User: An isoleucine stands out among the polar side chains of a helix on ClpS, the bacterial adapter of the ATP-dependent Clp protease. I am looking at a nanobody that covers this helix and the neighbouring strand.

The target is: MTEEKSNQQVQTDVEIKEPSRYNVLFMNDDYTPIDFVQSLLVDIFYHKPDDSEELAKLIHEKGKAIVGTYTYEVAEQKSIESTTMARSAGHPLQVTIEQE

The starting nanobody is: QVQLVESGGGLVQAGGSLRLSCAVSGRTISRDAVGWFRQAPGKEREFVATILGRSDMTLYADSVKGRFTISRDTAKNMVFLQMNSLKIEDTALYYCAVWVLDYDSDSGGLRLYEYWGQGTQVTVSS

Folding the sequences together gives this model.
Amino acid sequence: MTEEKSNQQVQTDVEIKEPSRYNVLFMNDDYTPIDFVQSLLVDIFYHKPDDSEELAKLIHEKGKAIVGTYTYEVAEQKSIESTTMARSAGHPLQVTIEQE
Amino acid sequence: QVQLVESGGGLVQAGGSLRLSCAVSGRTISRDAVGWFRQAPGKEREFVATILGRSDMTLYADSVKGRFTISRDTAKNMVFLQMNSLKIEDTALYYCAVWVLDYDSDSGGLRLYEYWGQGTQVTVSS
Repeated sequence: MTEEKSNQQVQTDVEIKEPSRYNVLFMNDDYTPIDFVQSLLVDIFYHKPDDSEELAKLIHEKGKAIVGTYTYEVAEQKSIESTTMARSAGHPLQVTIEQE
Repeated sequence: QVQLVESGGGLVQAGGSLRLSCAVSGRTISRDAVGWFRQAPGKEREFVATILGRSDMTLYADSVKGRFTISRDTAKNMVFLQMNSLKIEDTALYYCAVWVLDYDSDSGGLRLYEYWGQGTQVTVSS
């Protein structure tokens, strides 16, 4: 029985330059439910549930918090996803982006 | 100043098609995120579709997936919504939206500003 070894090993040596980093912030408001904010932090930003609860409290207590830090394109995508999901649910959640 | 003007709405029978247009002025939208929302009488405004500005990624509401297609023409600075297999439930005022990342002196950083058109009415009859 002959074992044929594949010689097709694609190894991509991608040198990732550190592009400018952008903080995504959630701003507190009087209308967006805290459990909705927690769901976004888990589903879009991949925080663990306990971390999302603490972060949602921080947003409430401090008026805003950084929810993730990414390249420009990723920060933009996550901000738009968060905003459109909030608007689809009828919430005025405001998302801002600041360069790190 | 960014301005959005929707057109292409009207009366159409269920199962029919319409193509909505959004003309954008005051800014070139090649890198901006763009989208469509709708609002039926007595209901909350709901998300329909978006295109991210730098990528070809599109997002659709579950209720319209497979029936609606968002697109843009950067040469004409226009956004489109092709609506196929229309249902009575699609009856609504349809709004174009553009998200612009711009400086916000209050926060000292960048903010996604939202710009909205006046809407174009789509009425689907049986």

How do they meet?

Model: Every structure and binding effect here is a computed prediction, with nothing measured. Numbering runs sequentially along each chain, without an antibody scheme. That isoleucine, the target's Ile80, touches the binder's Ala33, Leu52 and Leu112. In CDR3, the binder's Leu110 makes a backbone hydrogen bond with the target's strand at Ile97, and its Glu114 forms a salt bridge with the target's Arg87.

User: Taking that as the working design, what happens with alanine 33 to lysine in CDR1 and leucine 112 to aspartate in CDR3?

Model: The pair is predicted to destabilize the complex strongly, and no reliable pose emerges. Both original residues touch the target's Ile80, and Leu112 also meets its Ser79. Charges beside that hydrophobic side chain are probably costly, though neither substitution is isolated.

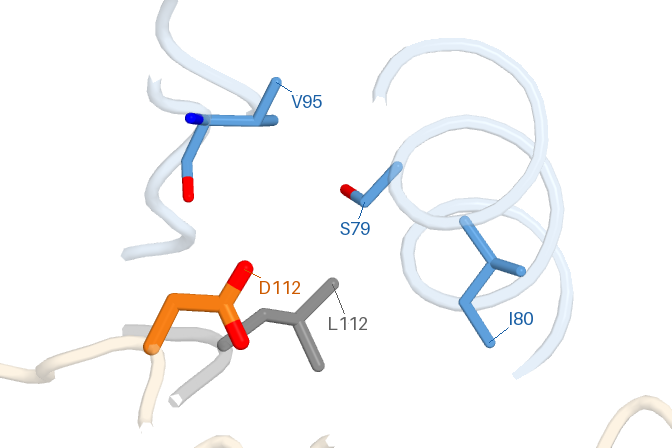
Leucine 112 to aspartate, overlaid on the earlier pose near the target's Ser79, Ile80 and Val95, with the old side chain gray, the new one orange and target residues blue. Here and below, any dashes link polar atoms that lie close in one sampled model; the text goes by what most predictions agree on, which may be fewer bonds.

User: What about leucine 52 to threonine, arginine 54 to tyrosine, arginine 111 to alanine and leucine 112 to tyrosine?

Model: Predicted stability is essentially unchanged, so the working design stays. Thr52 trades the target's Gln77 and Ile80 for Glu76, to which Tyr54 adds a backbone hydrogen bond. Ala111 only grazes the target's Gln94 and Thr96, while Tyr112 keeps the leucine's contacts and reaches Ile97. Gains and losses may cancel.

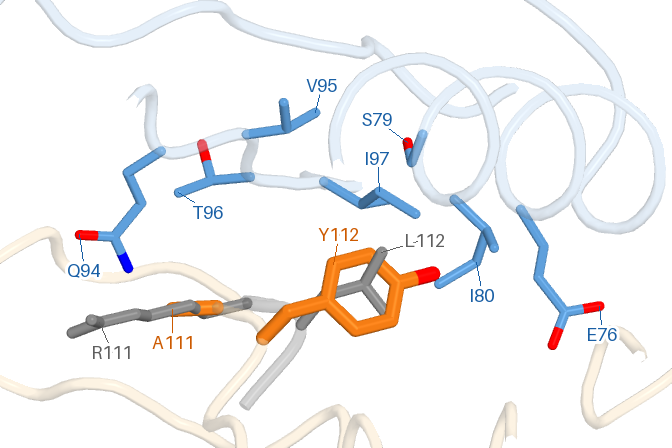
Leucine 112 to tyrosine and arginine 111 to alanine, with the target's Ser79, Ile80 and Gln94 to Ile97.

User: And methionine 57 to phenylalanine, leucine 101 to methionine, leucine 112 to tyrosine and glutamate 114 to tryptophan?

Model: This variant is predicted to destabilize the complex severely and has no dependable pose. Tryptophan cannot keep the salt bridge to the target's Arg87, and Leu101's fit against the target's Tyr72 and Ile97 may suffer. Tyr112 is tolerated in the previous variant, so it is unlikely to be the sole cause.

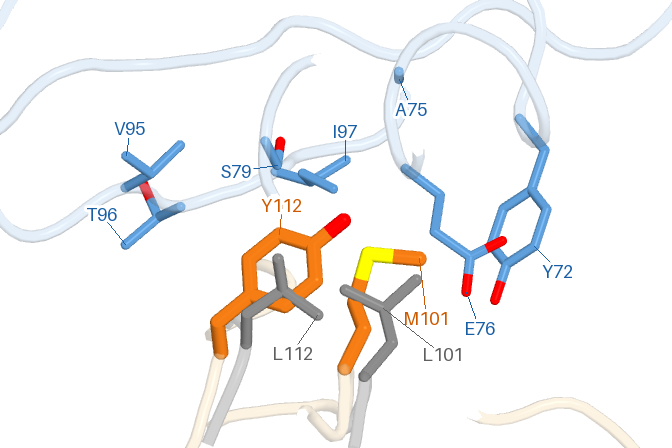
Leucine 112 to tyrosine and leucine 101 to methionine, overlaid on the earlier pose near the target's Tyr72, Glu76, Ser79 and Ile97.

User: What does methionine 57 to alanine do alone?

Model: It is predicted to leave stability about where it is, and is not kept. This CDR2 methionine only brushes the target's Gln77, so alanine, with no lasting contact, gives up little.

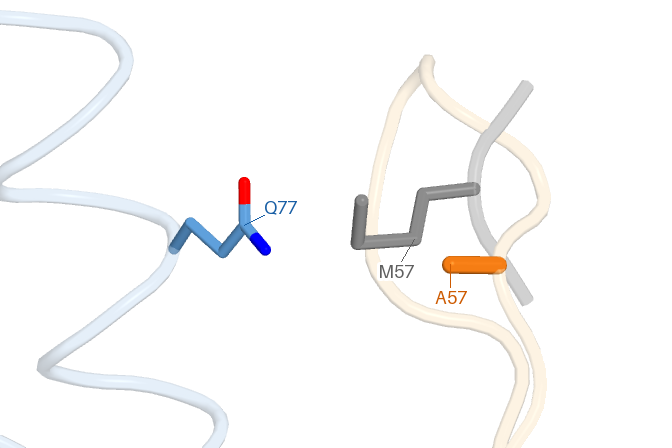
Methionine 57 to alanine beside the target's Gln77.

User: How about tryptophan 99 to phenylalanine with leucine 101 to isoleucine, in CDR3?

Model: Together they are predicted to stabilize the complex, and this becomes the working design. The pose shifts: position 99 moves from the target's Thr84 to Ile80, a good hydrophobic partner for phenylalanine, and position 101 leaves the target's Tyr72 and Ile97 for Glu76. Ala33 and the framework lose some contacts, but Thr50 gains a hydrogen bond to the target's Gln77, and Leu52 settles against its Glu73 and Glu76. The smaller ring may permit this reseating, but the credit is shared.

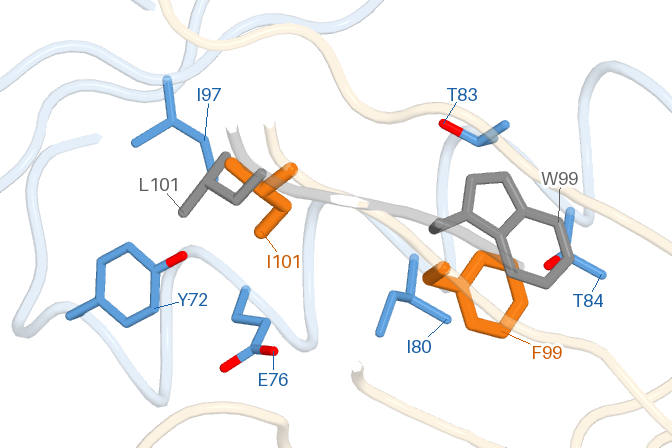
Leucine 101 to isoleucine and tryptophan 99 to phenylalanine, with the target's Tyr72, Glu76, Ile80, Thr84 and Ile97.

User: What about alanine 33 to aspartate?

Model: That is predicted to destabilize the complex greatly. Alanine lightly touches the target's Glu76 and Ile80. Aspartate presses closer, putting a negative charge beside that glutamate, and the binder's Gly53 loses its backbone hydrogen bond to it. Repulsion is the likely cause.

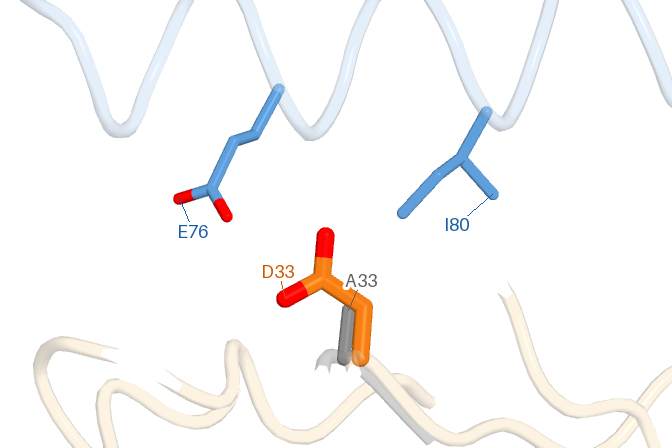
Alanine 33 to aspartate near the target's Glu76 and Ile80.

User: And glycine 109 to lysine?

Model: The substitution is predicted to destabilize the complex. The glycine just grazes the target's Ile97, whereas lysine forms a salt bridge with its Glu98, so the contacts do not explain the loss. CDR3 may need glycine's backbone freedom here.

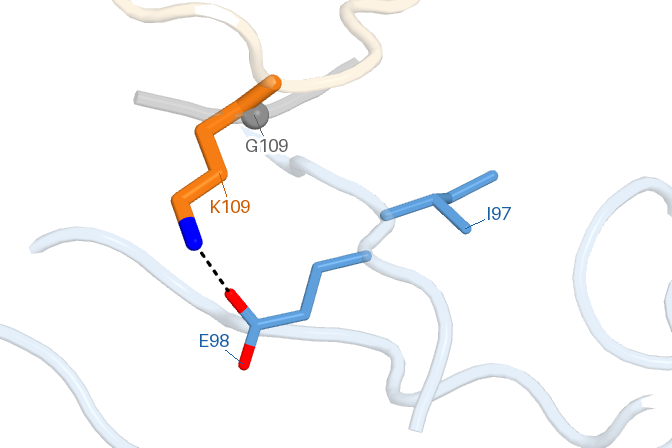
Glycine 109 to lysine beside the target's Ile97 and Glu98.

User: What follows from leucine 52 to isoleucine with glycine 53 to serine?

Model: They are predicted to destabilize the complex sharply. Leu52 lies against the target's Glu73, Glu76 and Gln77, but in the shifted pose Ile52 only skims Gln77. The hydrogen bonds from the binder's positions 50 and 53 disappear. Isoleucine's branching near the backbone may unsettle CDR2, though the two effects cannot be separated.

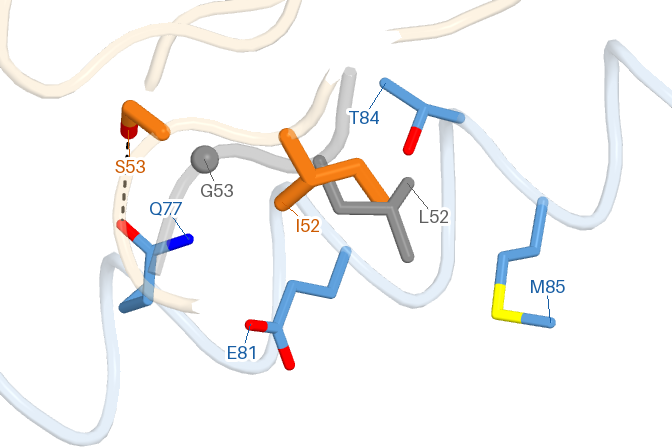
Leucine 52 to isoleucine and glycine 53 to serine, with the old binder overlaid on the new pose near the target's Gln77, Glu81, Thr84 and Met85.

User: What about arginine 111 to lysine?

Model: Although the charge is kept, it is predicted to destabilize the complex. Arginine lightly touches the target's strand from Gln94 to Thr96, and lysine retains only Gln94. Such faint contacts explain little.

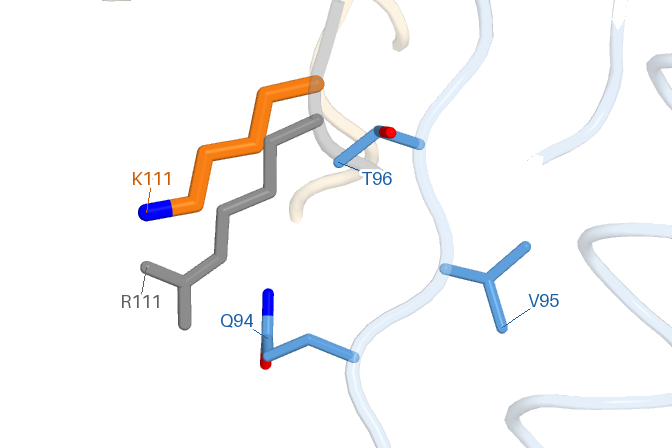
Arginine 111 to lysine by the target's Gln94, Val95 and Thr96.

User: And arginine 54 to methionine with serine 107 to methionine?

Model: These are predicted to destabilize the complex heavily, leaving no trustworthy pose. Arg54 rests against the target's Tyr72, while Ser107 brushes its Met27, Lys64 and Thr96. Losing a positive charge near the acidic helix could matter, but tyrosine at 54 is tolerated in an earlier combination, so the cause is unclear.

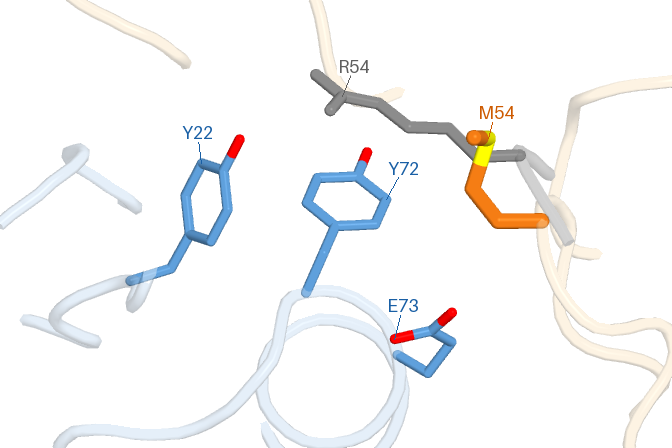
Arginine 54 to methionine near the target's Tyr22, Tyr72 and Glu73.

User: How does serine 55 to alanine fare?

Model: Removing just this hydroxyl is predicted to destabilize the complex strongly. Serine touches the target's Glu73, and alanine has no steady partner. The pose shifts, and CDR2 loses its hydrogen bonds to the target's Glu76 and Gln77, suggesting that the hydroxyl helps seat the loop.

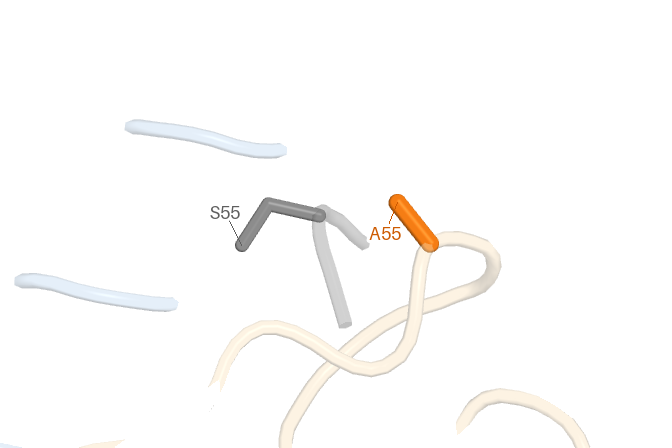
Serine 55 to alanine, with the old binder overlaid on the new pose and no target residue close enough to draw.

User: What about glycine 53 to tyrosine with arginine 111 to leucine?

Model: The variant is predicted to destabilize the complex by a wide margin. Leu111 makes firmer contact with the target's Thr96, but Tyr53 loses the backbone hydrogen bond to its Glu76. As the pose shifts, Thr50 and Leu52 also give up helix contacts. The ring may be too bulky for this spot.

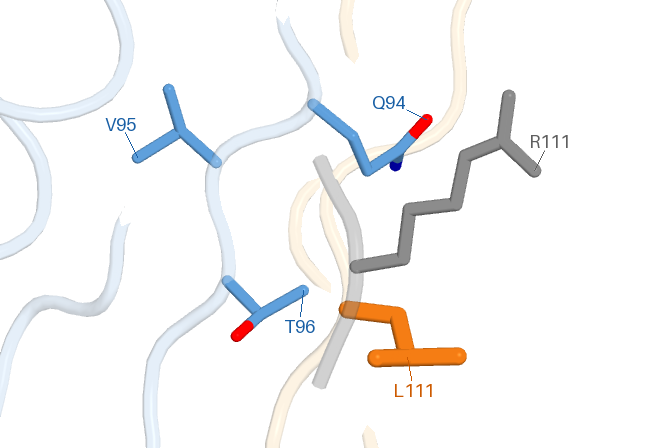
Arginine 111 to leucine by the target's Gln94, Val95 and Thr96.

User: And threonine 50 to serine, glycine 53 to serine, methionine 57 to histidine and aspartate 102 to valine?

Model: This set is predicted to stabilize the complex and becomes the working design. Ser50 preserves the hydrogen bond to the target's Gln77. Ser53 keeps the backbone bond to the target's Glu76 and adds one from its hydroxyl, so serine can fit here. His57 hydrogen-bonds to the target's Glu73, where methionine has no stable contact. Position 102 has no steady partner before or after. Donors facing the glutamates plausibly help, but no substitution is isolated.

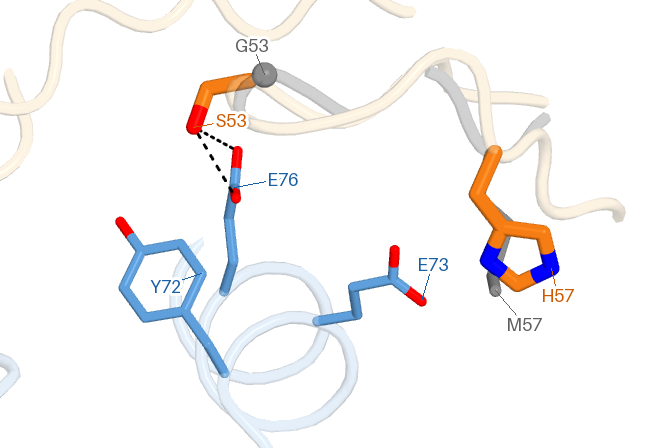
Glycine 53 to serine and methionine 57 to histidine, with the target's Tyr72, Glu73 and Glu76.

User: What about leucine 52 to tyrosine, serine 55 to proline, glycine 108 to alanine and leucine 110 to glycine?

Model: They are predicted to destabilize the complex drastically, and no credible pose results. Proline cannot supply Ser55's hydrogen bond to the target's Glu73, and glycine lacks the side chain that Leu110 lays against its Tyr72 and Ile97. Tyr52 may also crowd the helix, so several causes are possible.

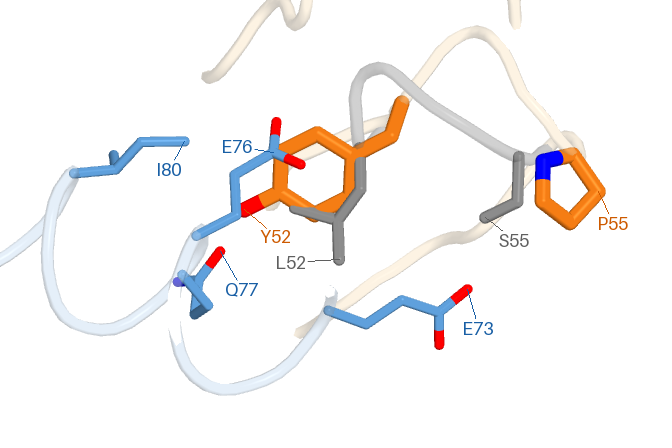
Leucine 52 to tyrosine and serine 55 to proline, overlaid on the earlier pose near the target's Glu73, Glu76, Gln77 and Ile80.

User: And glutamate 114 to aspartate?

Model: The shorter acid is predicted to stabilize the complex and joins the working design. It keeps the salt bridge to the target's Arg87 and adds contact with its Thr83, while the binder's framework Arg45 reaches the target's Ser88. It may let this edge sit closer.

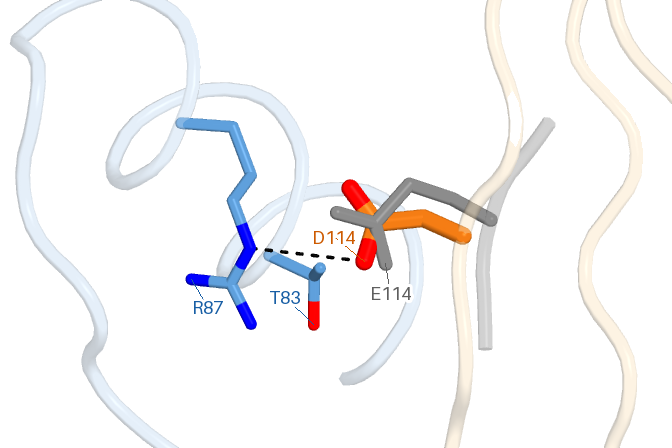
Glutamate 114 to aspartate with the target's Thr83 and Arg87.

User: What happens with serine 53 to lysine and leucine 110 to serine?

Model: The two are predicted to destabilize the complex substantially. Both positions keep their backbone hydrogen bonds, but Lys53 loses the side-chain bond to the target's Glu76, and Ser110 loses the hydrophobic contact with its Tyr72 and Ile97. Backbone bonds alone appear insufficient.

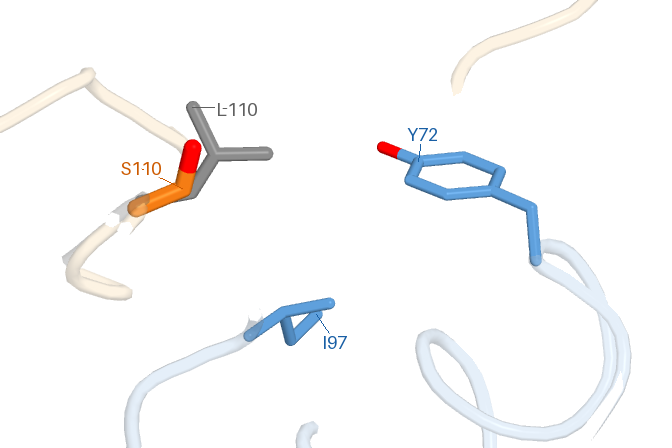
Leucine 110 to serine near the target's Tyr72 and Ile97.

User: And leucine 112 to histidine?

Model: Histidine is predicted to destabilize the complex strongly, with no convincing pose. Leucine nestles against the target's Ser79, Ile80 and Thr83, and its backbone hydrogen-bonds to the target's Gln94. Since tyrosine is tolerated in an earlier combination, polarity seems a likelier problem than size.

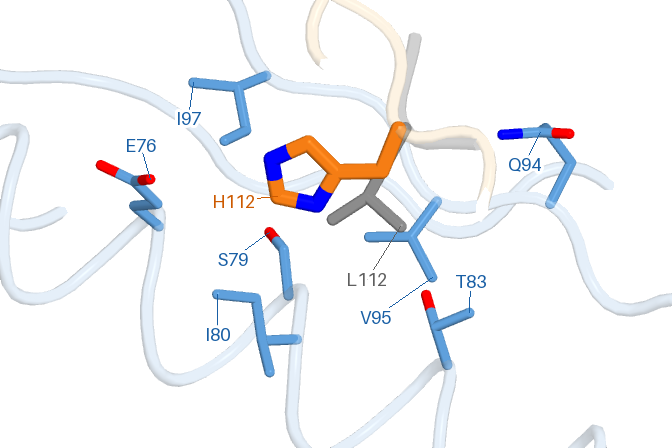
Leucine 112 to histidine, overlaid on the earlier pose near the target's Ser79, Ile80, Thr83 and Gln94.

User: Which design is best overall?

Model: The working design with Ser50, Ser53, His57, Phe99, Ile101, Val102 and Asp114. It is predicted to form a far more stable complex than the start, with a confidently modelled interface.

Its sequence is: QVQLVESGGGLVQAGGSLRLSCAVSGRTISRDAVGWFRQAPGKEREFVASILSRSDHTLYADSVKGRFTISRDTAKNMVFLQMNSLKIEDTALYYCAVFVIVYDSDSGGLRLYDYWGQGTQVTVSS

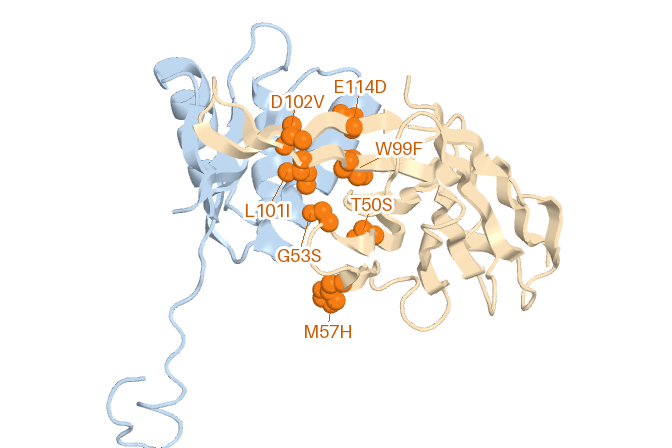
The final complex, with the target pale blue, the binder pale orange and side chains that differ from the start as orange spheres.

User: So what does this target want from a binder?

Model: The predictions favor hydrogen-bonding side chains in CDR2: Ser50 for the target's Gln77, Ser53 for its Glu76, and Ser55 and His57 for its Glu73, with Leu52 lying along the helix. In CDR3 they favor hydrophobic ones: Phe99 and Leu112 around the target's Ile80, and Leu110 against its Tyr72 and Ile97. Backbone bonds from the binder's 110 and 112 hold the strand, and a short acid at 114 pairs with the target's Arg87.

They disfavor an acid at the binder's position 33, histidine at 112, lysine at 109 or 111, and losing the hydroxyl at 55. Bulk at 53 and small residues at 110 also look unfavorable, though that evidence comes only from combined substitutions.